The target was a bacterial protein containing a photolyase/cryptochrome alpha/beta domain. Its site was a largely helical surface bordered by strands, with hydrophobic side chains lying among charged ones.

Target sequence: MADLVWLHEGALRLTHPVFAAGGPDAATVFIWDRDRLAASHVGIKRQLFIYETLAEMSESRSLDIHEGRAEEVLPRLAAQAGAGRVLVPSSPDPALRAEIGAIRRAAPDLEIVEIEETPFVTLANTPDLGRFFRYWNKARKSALRPQGI

The starting design was a 92-residue minibinder: GEDEDEEEFDKEAVEEAIYGIAEEFVEEKGVDEEIAEQFADFIIELLEEFENISEFYDFLQSSRFQKFIGFLPPEAKLFVDEVLEALEELLQ

All structures were computer models of the complex, and all outcomes were predictions drawn from them, not measurements.

The binder's second helix lay against target Ile44, Lys45 and Leu48. Its fourth helix reached across target Tyr51 toward Trp32 and Arg34. Every edit below was made in the binder.

## Mutant 1: E49D

E49D shortened a glutamate in helix 2 that had no lasting target contact. The predicted effect was positive, and this became the running best. Asp49 made no lasting contact either, but the binder shifted: its Phe68 gained target Trp32, while its Glu45 lost a salt bridge to target Lys45. Any benefit was probably indirect.

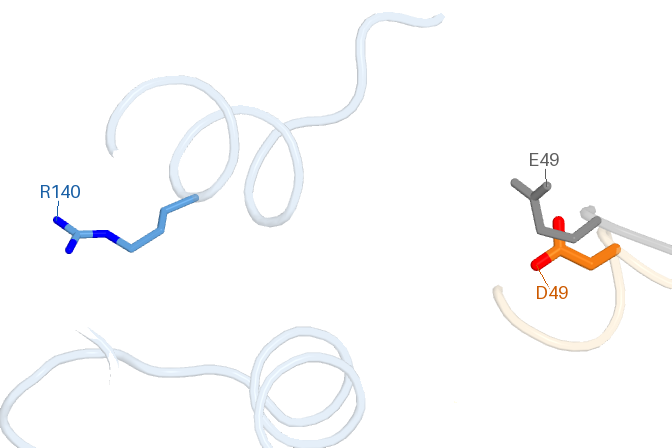
E49D near target Arg140, with the old side chain gray, the new one orange and the target blue. Each close-up shows one of several predicted models, with close polar atoms joined by dashes; the text follows the consensus of the predictions, so the two can differ.

## Mutant 2: F71M

F71M replaced a helix 4 ring that rested on target Trp32, Tyr51, Ile65 and Glu67. By the model, the mutant was less likely to bind. In a shifted pose, Met71 kept all but Ile65, and its backbone hydrogen bond moved from Trp32 to target Arg34. Flexible methionine may have filled this spot less snugly.

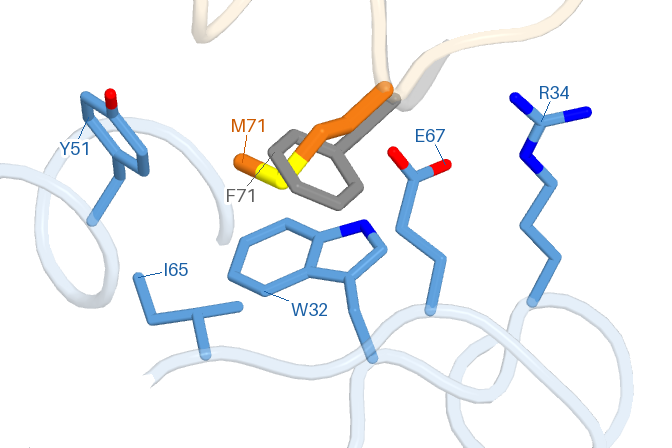
F71M with target Trp32, Arg34, Tyr51, Ile65 and Glu67.

## Mutant 3: K67L and F68L

K67L changed a lysine that grazed target Tyr51, while F68L removed a ring nestled among target Trp32, Ile44, Gln47, Leu48 and Tyr51. The predicted effect was strongly negative. No reliable pose emerged. Leucine may have been too small to span that patch, though the two edits could not be separated.

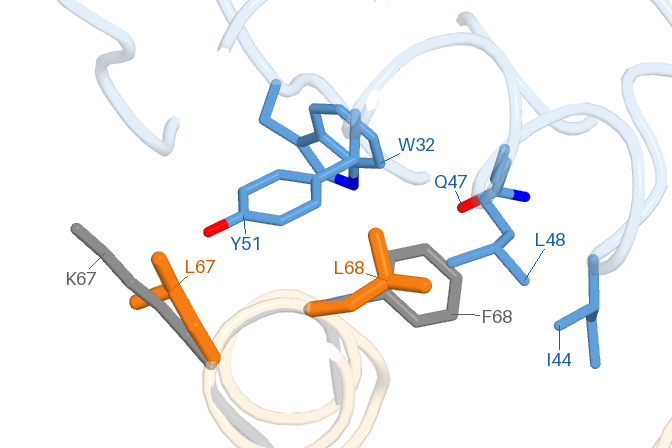
K67L and F68L with target Trp32, Ile44, Gln47, Leu48 and Tyr51.

## Mutant 4: D32P

D32P put proline in place of a loop aspartate with no steady target contact. The predicted effect was neutral, and the edit was not kept. Pro32 also stayed off the target, which probably explained the tolerance, although binder Arg64 gained packing against target Tyr51 and Glu52.

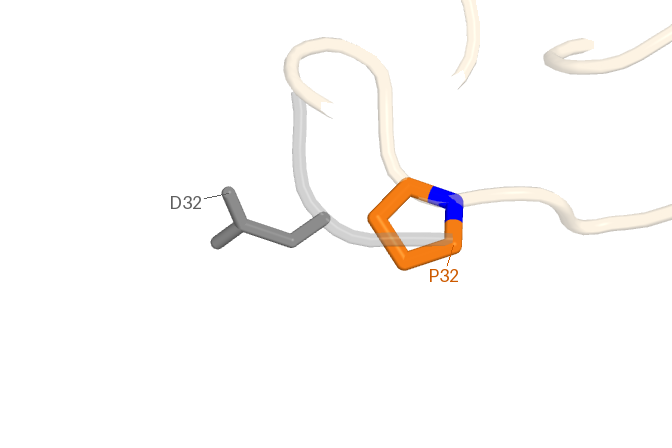
D32P, with no target residue near enough to draw.

## Mutant 5: D58E and F59Y

D58E and F59Y altered two helix 3 residues, neither in regular contact with the target. The model made this mutant more likely to bind, and it became the running best. Glu58 remained uninvolved, Tyr59 brushed target Leu48 and Glu52, and binder Arg64 packed against Glu52. These small additions may have helped, but neither edit could be credited alone.

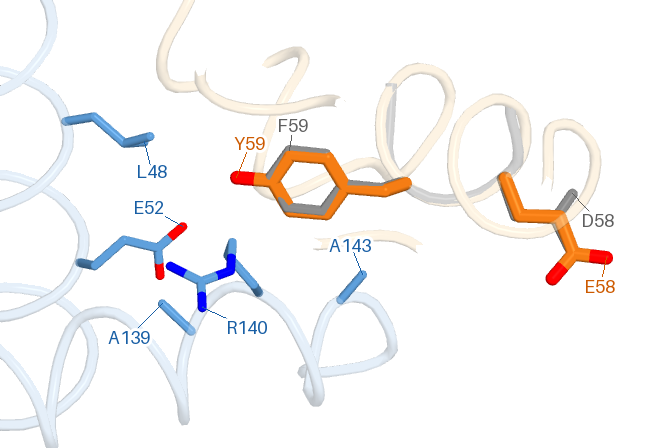
D58E and F59Y with target Leu48, Glu52 and Arg140.

## Mutant 6: F42Y and L72M

F42Y added a hydroxyl to a ring lying on target Ile44, Lys45 and Leu48. L72M changed a loop residue whose backbone hydrogen-bonded to target Arg34. The mutant was far less likely to bind, by the model. Tyr42 kept only Ile44, Met72 merely skimmed Arg34, and binder Phe39 came off Ile44. The hydroxyl may have suited this greasy surface poorly, but either edit could have been responsible.

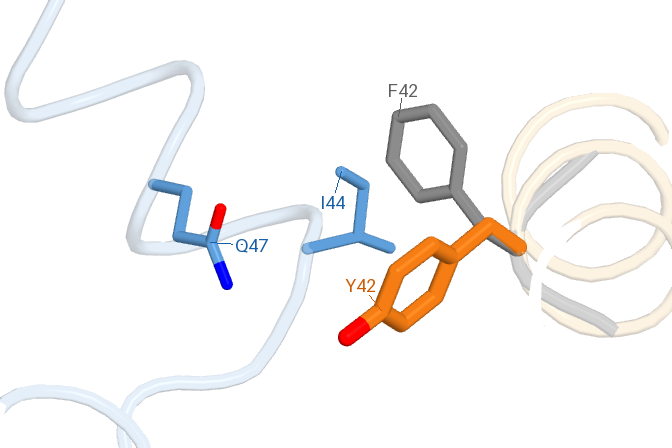
F42Y with target Ile44 and Gln47.

## Mutant 7: E45G and F71D

E45G removed a salt bridge to target Lys45, and F71D put an acid in place of the ring on target Trp32, Tyr51, Ile65 and Glu67. The predicted effect was sharply negative, and the model found no dependable placement. Aspartate plausibly disliked both the hydrophobic surroundings and Glu67's negative charge, while glycine may have loosened helix 2.

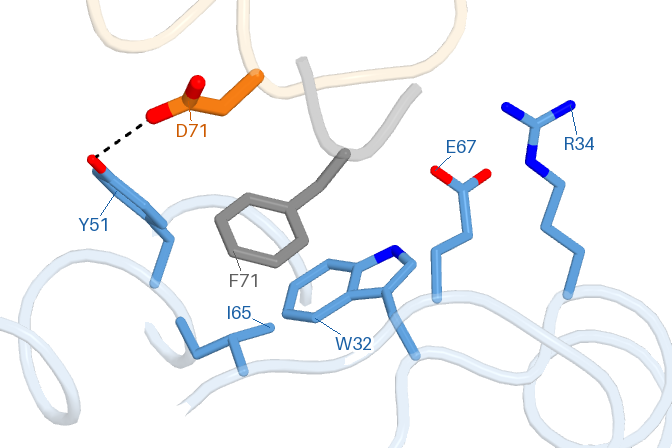
F71D with target Trp32, Arg34, Tyr51, Ile65 and Glu67.

## Mutant 8: F68L and F71V

F68L and F71V shrank both helix 4 rings, which shared target Trp32 and Tyr51. By the model, binding became much less likely. The pose was too uncertain to assign contacts. Together the smaller side chains probably left too much hydrophobic surface uncovered.

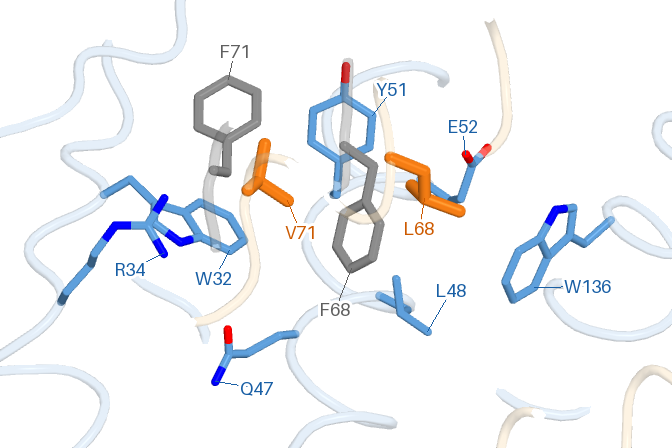
F68L and F71V with target Trp32, Arg34, Leu48 and Tyr51.

## Mutant 9: E55D

E55D shortened a helix 3 glutamate that lacked a persistent target contact. Predicted binding was essentially unchanged, so the running best stood. The pose moved, but Asp55 found no steady partner, suggesting that the acid's length mattered little here.

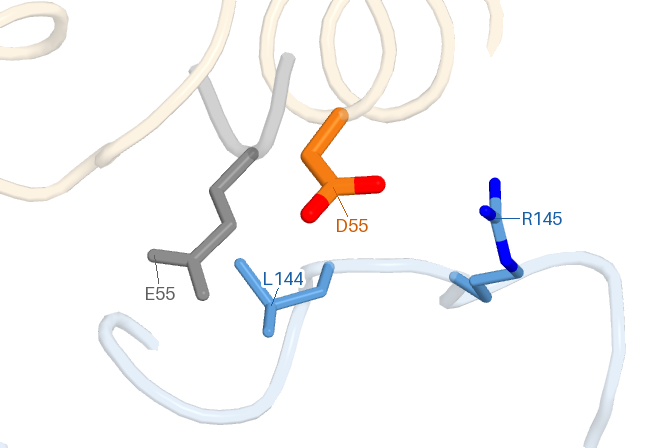
E55D with target Leu144 and Arg145.

## Mutant 10: R64F and F68M

R64F removed a salt bridge to target Glu52, and F68M replaced the ring at the centre of the site. The predicted effect was large and negative. The binder repositioned, with Phe64 on target Tyr51 and Met68 on target Leu48, Tyr51 and Glu52. Position 68 had lost target Trp32, Ile44 and Gln47, and new contacts elsewhere apparently could not make up for this and the missing charge pair.

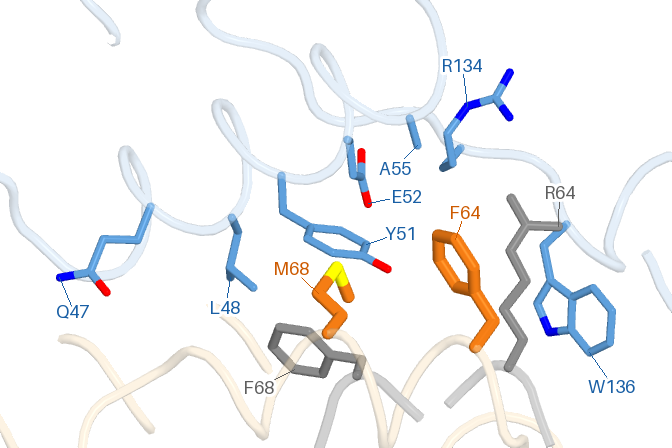
R64F and F68M with target Gln47, Leu48, Tyr51, Glu52 and Ala55.

## Mutant 11: F68S

F68S exchanged the ring touching target Trp32, Ile44, Gln47, Leu48 and Tyr51 for a small polar group. The model judged the mutant far less likely to bind. The pose shifted, and Ser68 reached only Tyr51. This edit isolated position 68, and suggested that its broad hydrophobic coverage held the interface together.

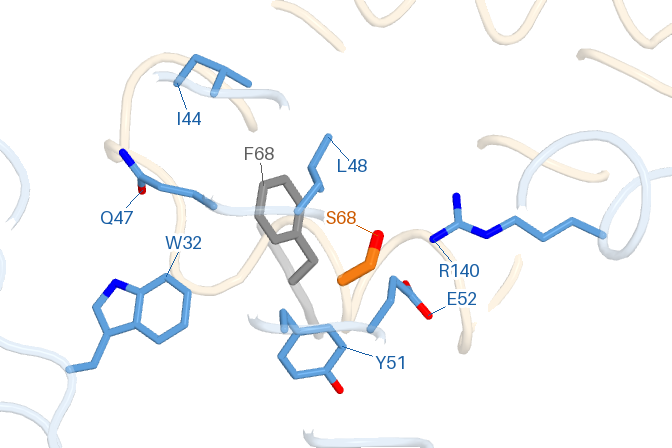
F68S with target Trp32, Ile44, Gln47, Leu48 and Tyr51.

## Mutant 12: K67Y and F68W

K67Y enlarged the residue at the edge of target Tyr51, and F68W enlarged the central ring beside it. The predicted effect was heavily negative. No trustworthy pose was found. Tryptophan may have overfilled the space that phenylalanine fitted, though Tyr67 could also have interfered.

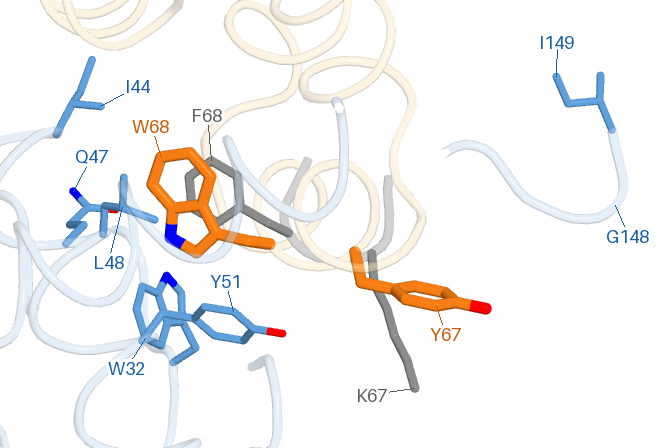
K67Y and F68W with target Trp32, Ile44, Gln47, Leu48 and Tyr51.

## Mutant 13: Q38Y

Q38Y replaced a helix 2 glutamine that only lightly met target Ile44. The mutant was less likely to bind, by the model. Yet Tyr38 packed against Ile44 and hydrogen-bonded to its backbone, while binder Arg64 traded packing on target Glu52 for Tyr51. The contacts did not clearly explain the decline.

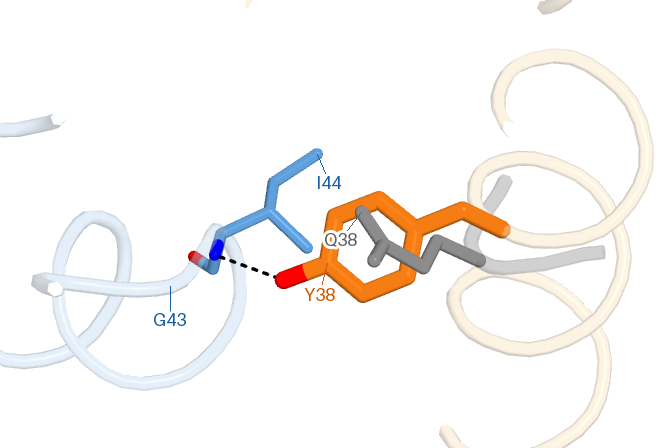
Q38Y with target Gly43 and Ile44.

## Mutant 14: F39Y and F68K

F39Y added a hydroxyl to a ring on target Ile44, and F68K put a charge in place of the central ring. By the model, the chance of binding fell steeply. Tyr39 kept Ile44, but in a shifted pose Lys68 formed a salt bridge with target Glu52 and left target Trp32, Ile44 and Gln47. Binder Phe42 also lost contacts. The charge pair seemed a poor substitute for aromatic packing.

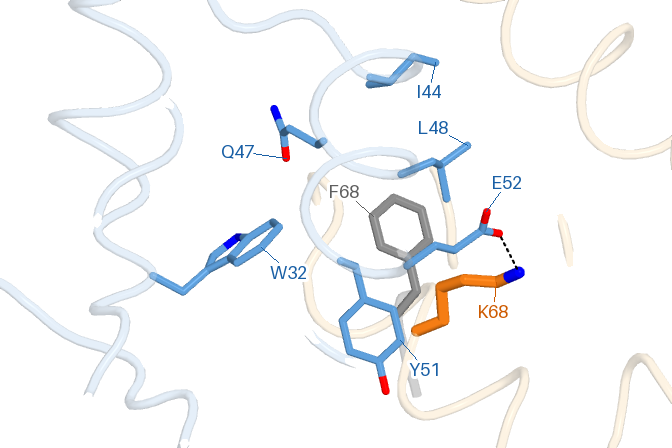
F68K with target Trp32, Ile44, Gln47, Leu48, Tyr51 and Glu52.

## Mutant 15: K67N and F71L

K67N changed the lysine bordering target Tyr51, and F71L replaced the ring on target Trp32, Tyr51, Ile65 and Glu67. The predicted effect was positive, giving a new running best. Asn67 still just reached Tyr51, and binder Arg64 now packed there. Leu71 lost Ile65 but kept the other packing and the backbone hydrogen bonds to target Trp32 and Arg34. Branched leucine may have fitted better than methionine had, although K67N could have supplied the gain.

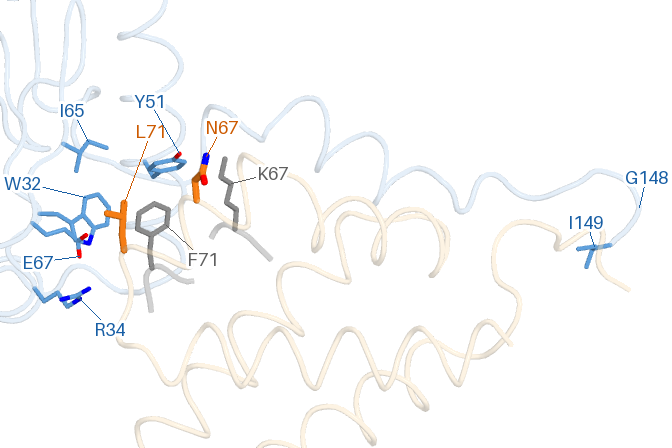
K67N and F71L with target Trp32, Arg34, Tyr51, Ile65 and Glu67.

## Mutant 16: F39Y

F39Y, this time alone, modified the ring on target Ile44. The predicted effect was negligible, and the edit was not carried forward. Tyr39 preserved the packing, which pointed to F68K as the likelier cause of mutant 14's decline.

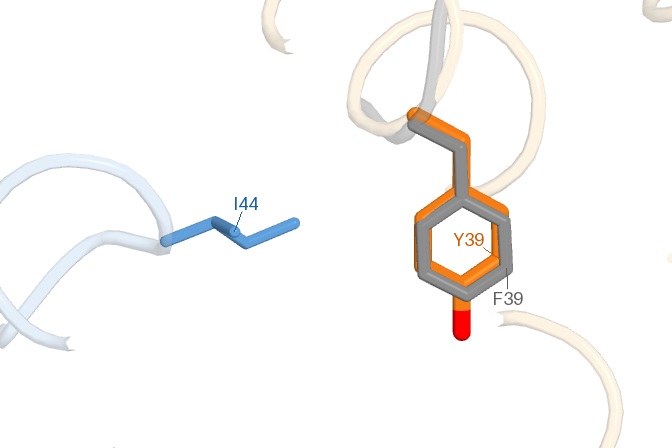
F39Y with target Ile44.

## Mutant 17: F39I and E48V

F39I removed that ring from target Ile44, while E48V replaced a helix 2 glutamate with no stable target contact. The model rated the mutant less likely to bind. Ile39 scarcely reached Ile44, and Val48 made no regular contact. Lost reach may have mattered, as may valine's poor fit to helices.

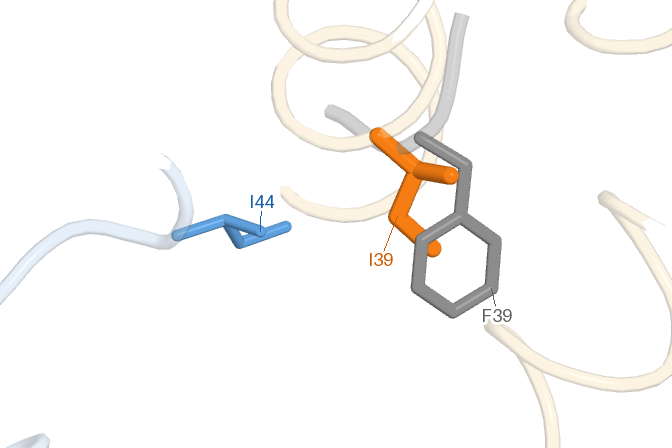
F39I with target Ile44.

## What the predictions favored

The overall best was mutant 15, carrying E49D, D58E, F59Y, K67N and F71L. By the model, it was far more likely to bind than the starting design, and its predicted interface was confident.

Final sequence: GEDEDEEEFDKEAVEEAIYGIAEEFVEEKGVDEEIAEQFADFIIELLEDFENISEFYEYLQSSRFQNFIGLLPPEAKLFVDEVLEALEELLQ

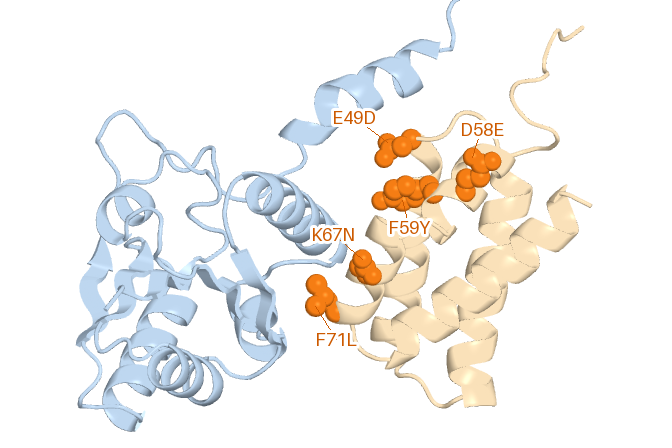
The final complex, with the target pale blue, the binder pale orange and the changed side chains as orange spheres.

Above all, the predictions favored phenylalanine at binder position 68, covering target Trp32, Ile44, Gln47, Leu48 and Tyr51. Every mutant that replaced it fared far worse in the model, though only serine was tried alone. Position 71 suited leucine or phenylalanine against target Trp32 and Tyr51, with the backbone at 71 and 72 hydrogen-bonding to target Arg34.

On helix 2, the predictions favored an aromatic ring at 39 against target Ile44, and keeping Phe42 across target Ile44, Lys45 and Leu48. Binder Glu45 paired with Lys45, and binder Arg64 ended on target Tyr51 and Ala55, though neither was edited alone.

The changes to avoid, by the model, were smaller, larger or charged residues at 68, methionine at 71 and tyrosine at 38. Valine or aspartate at 71 and tyrosine at 42 were also suspect, although each came with a second edit.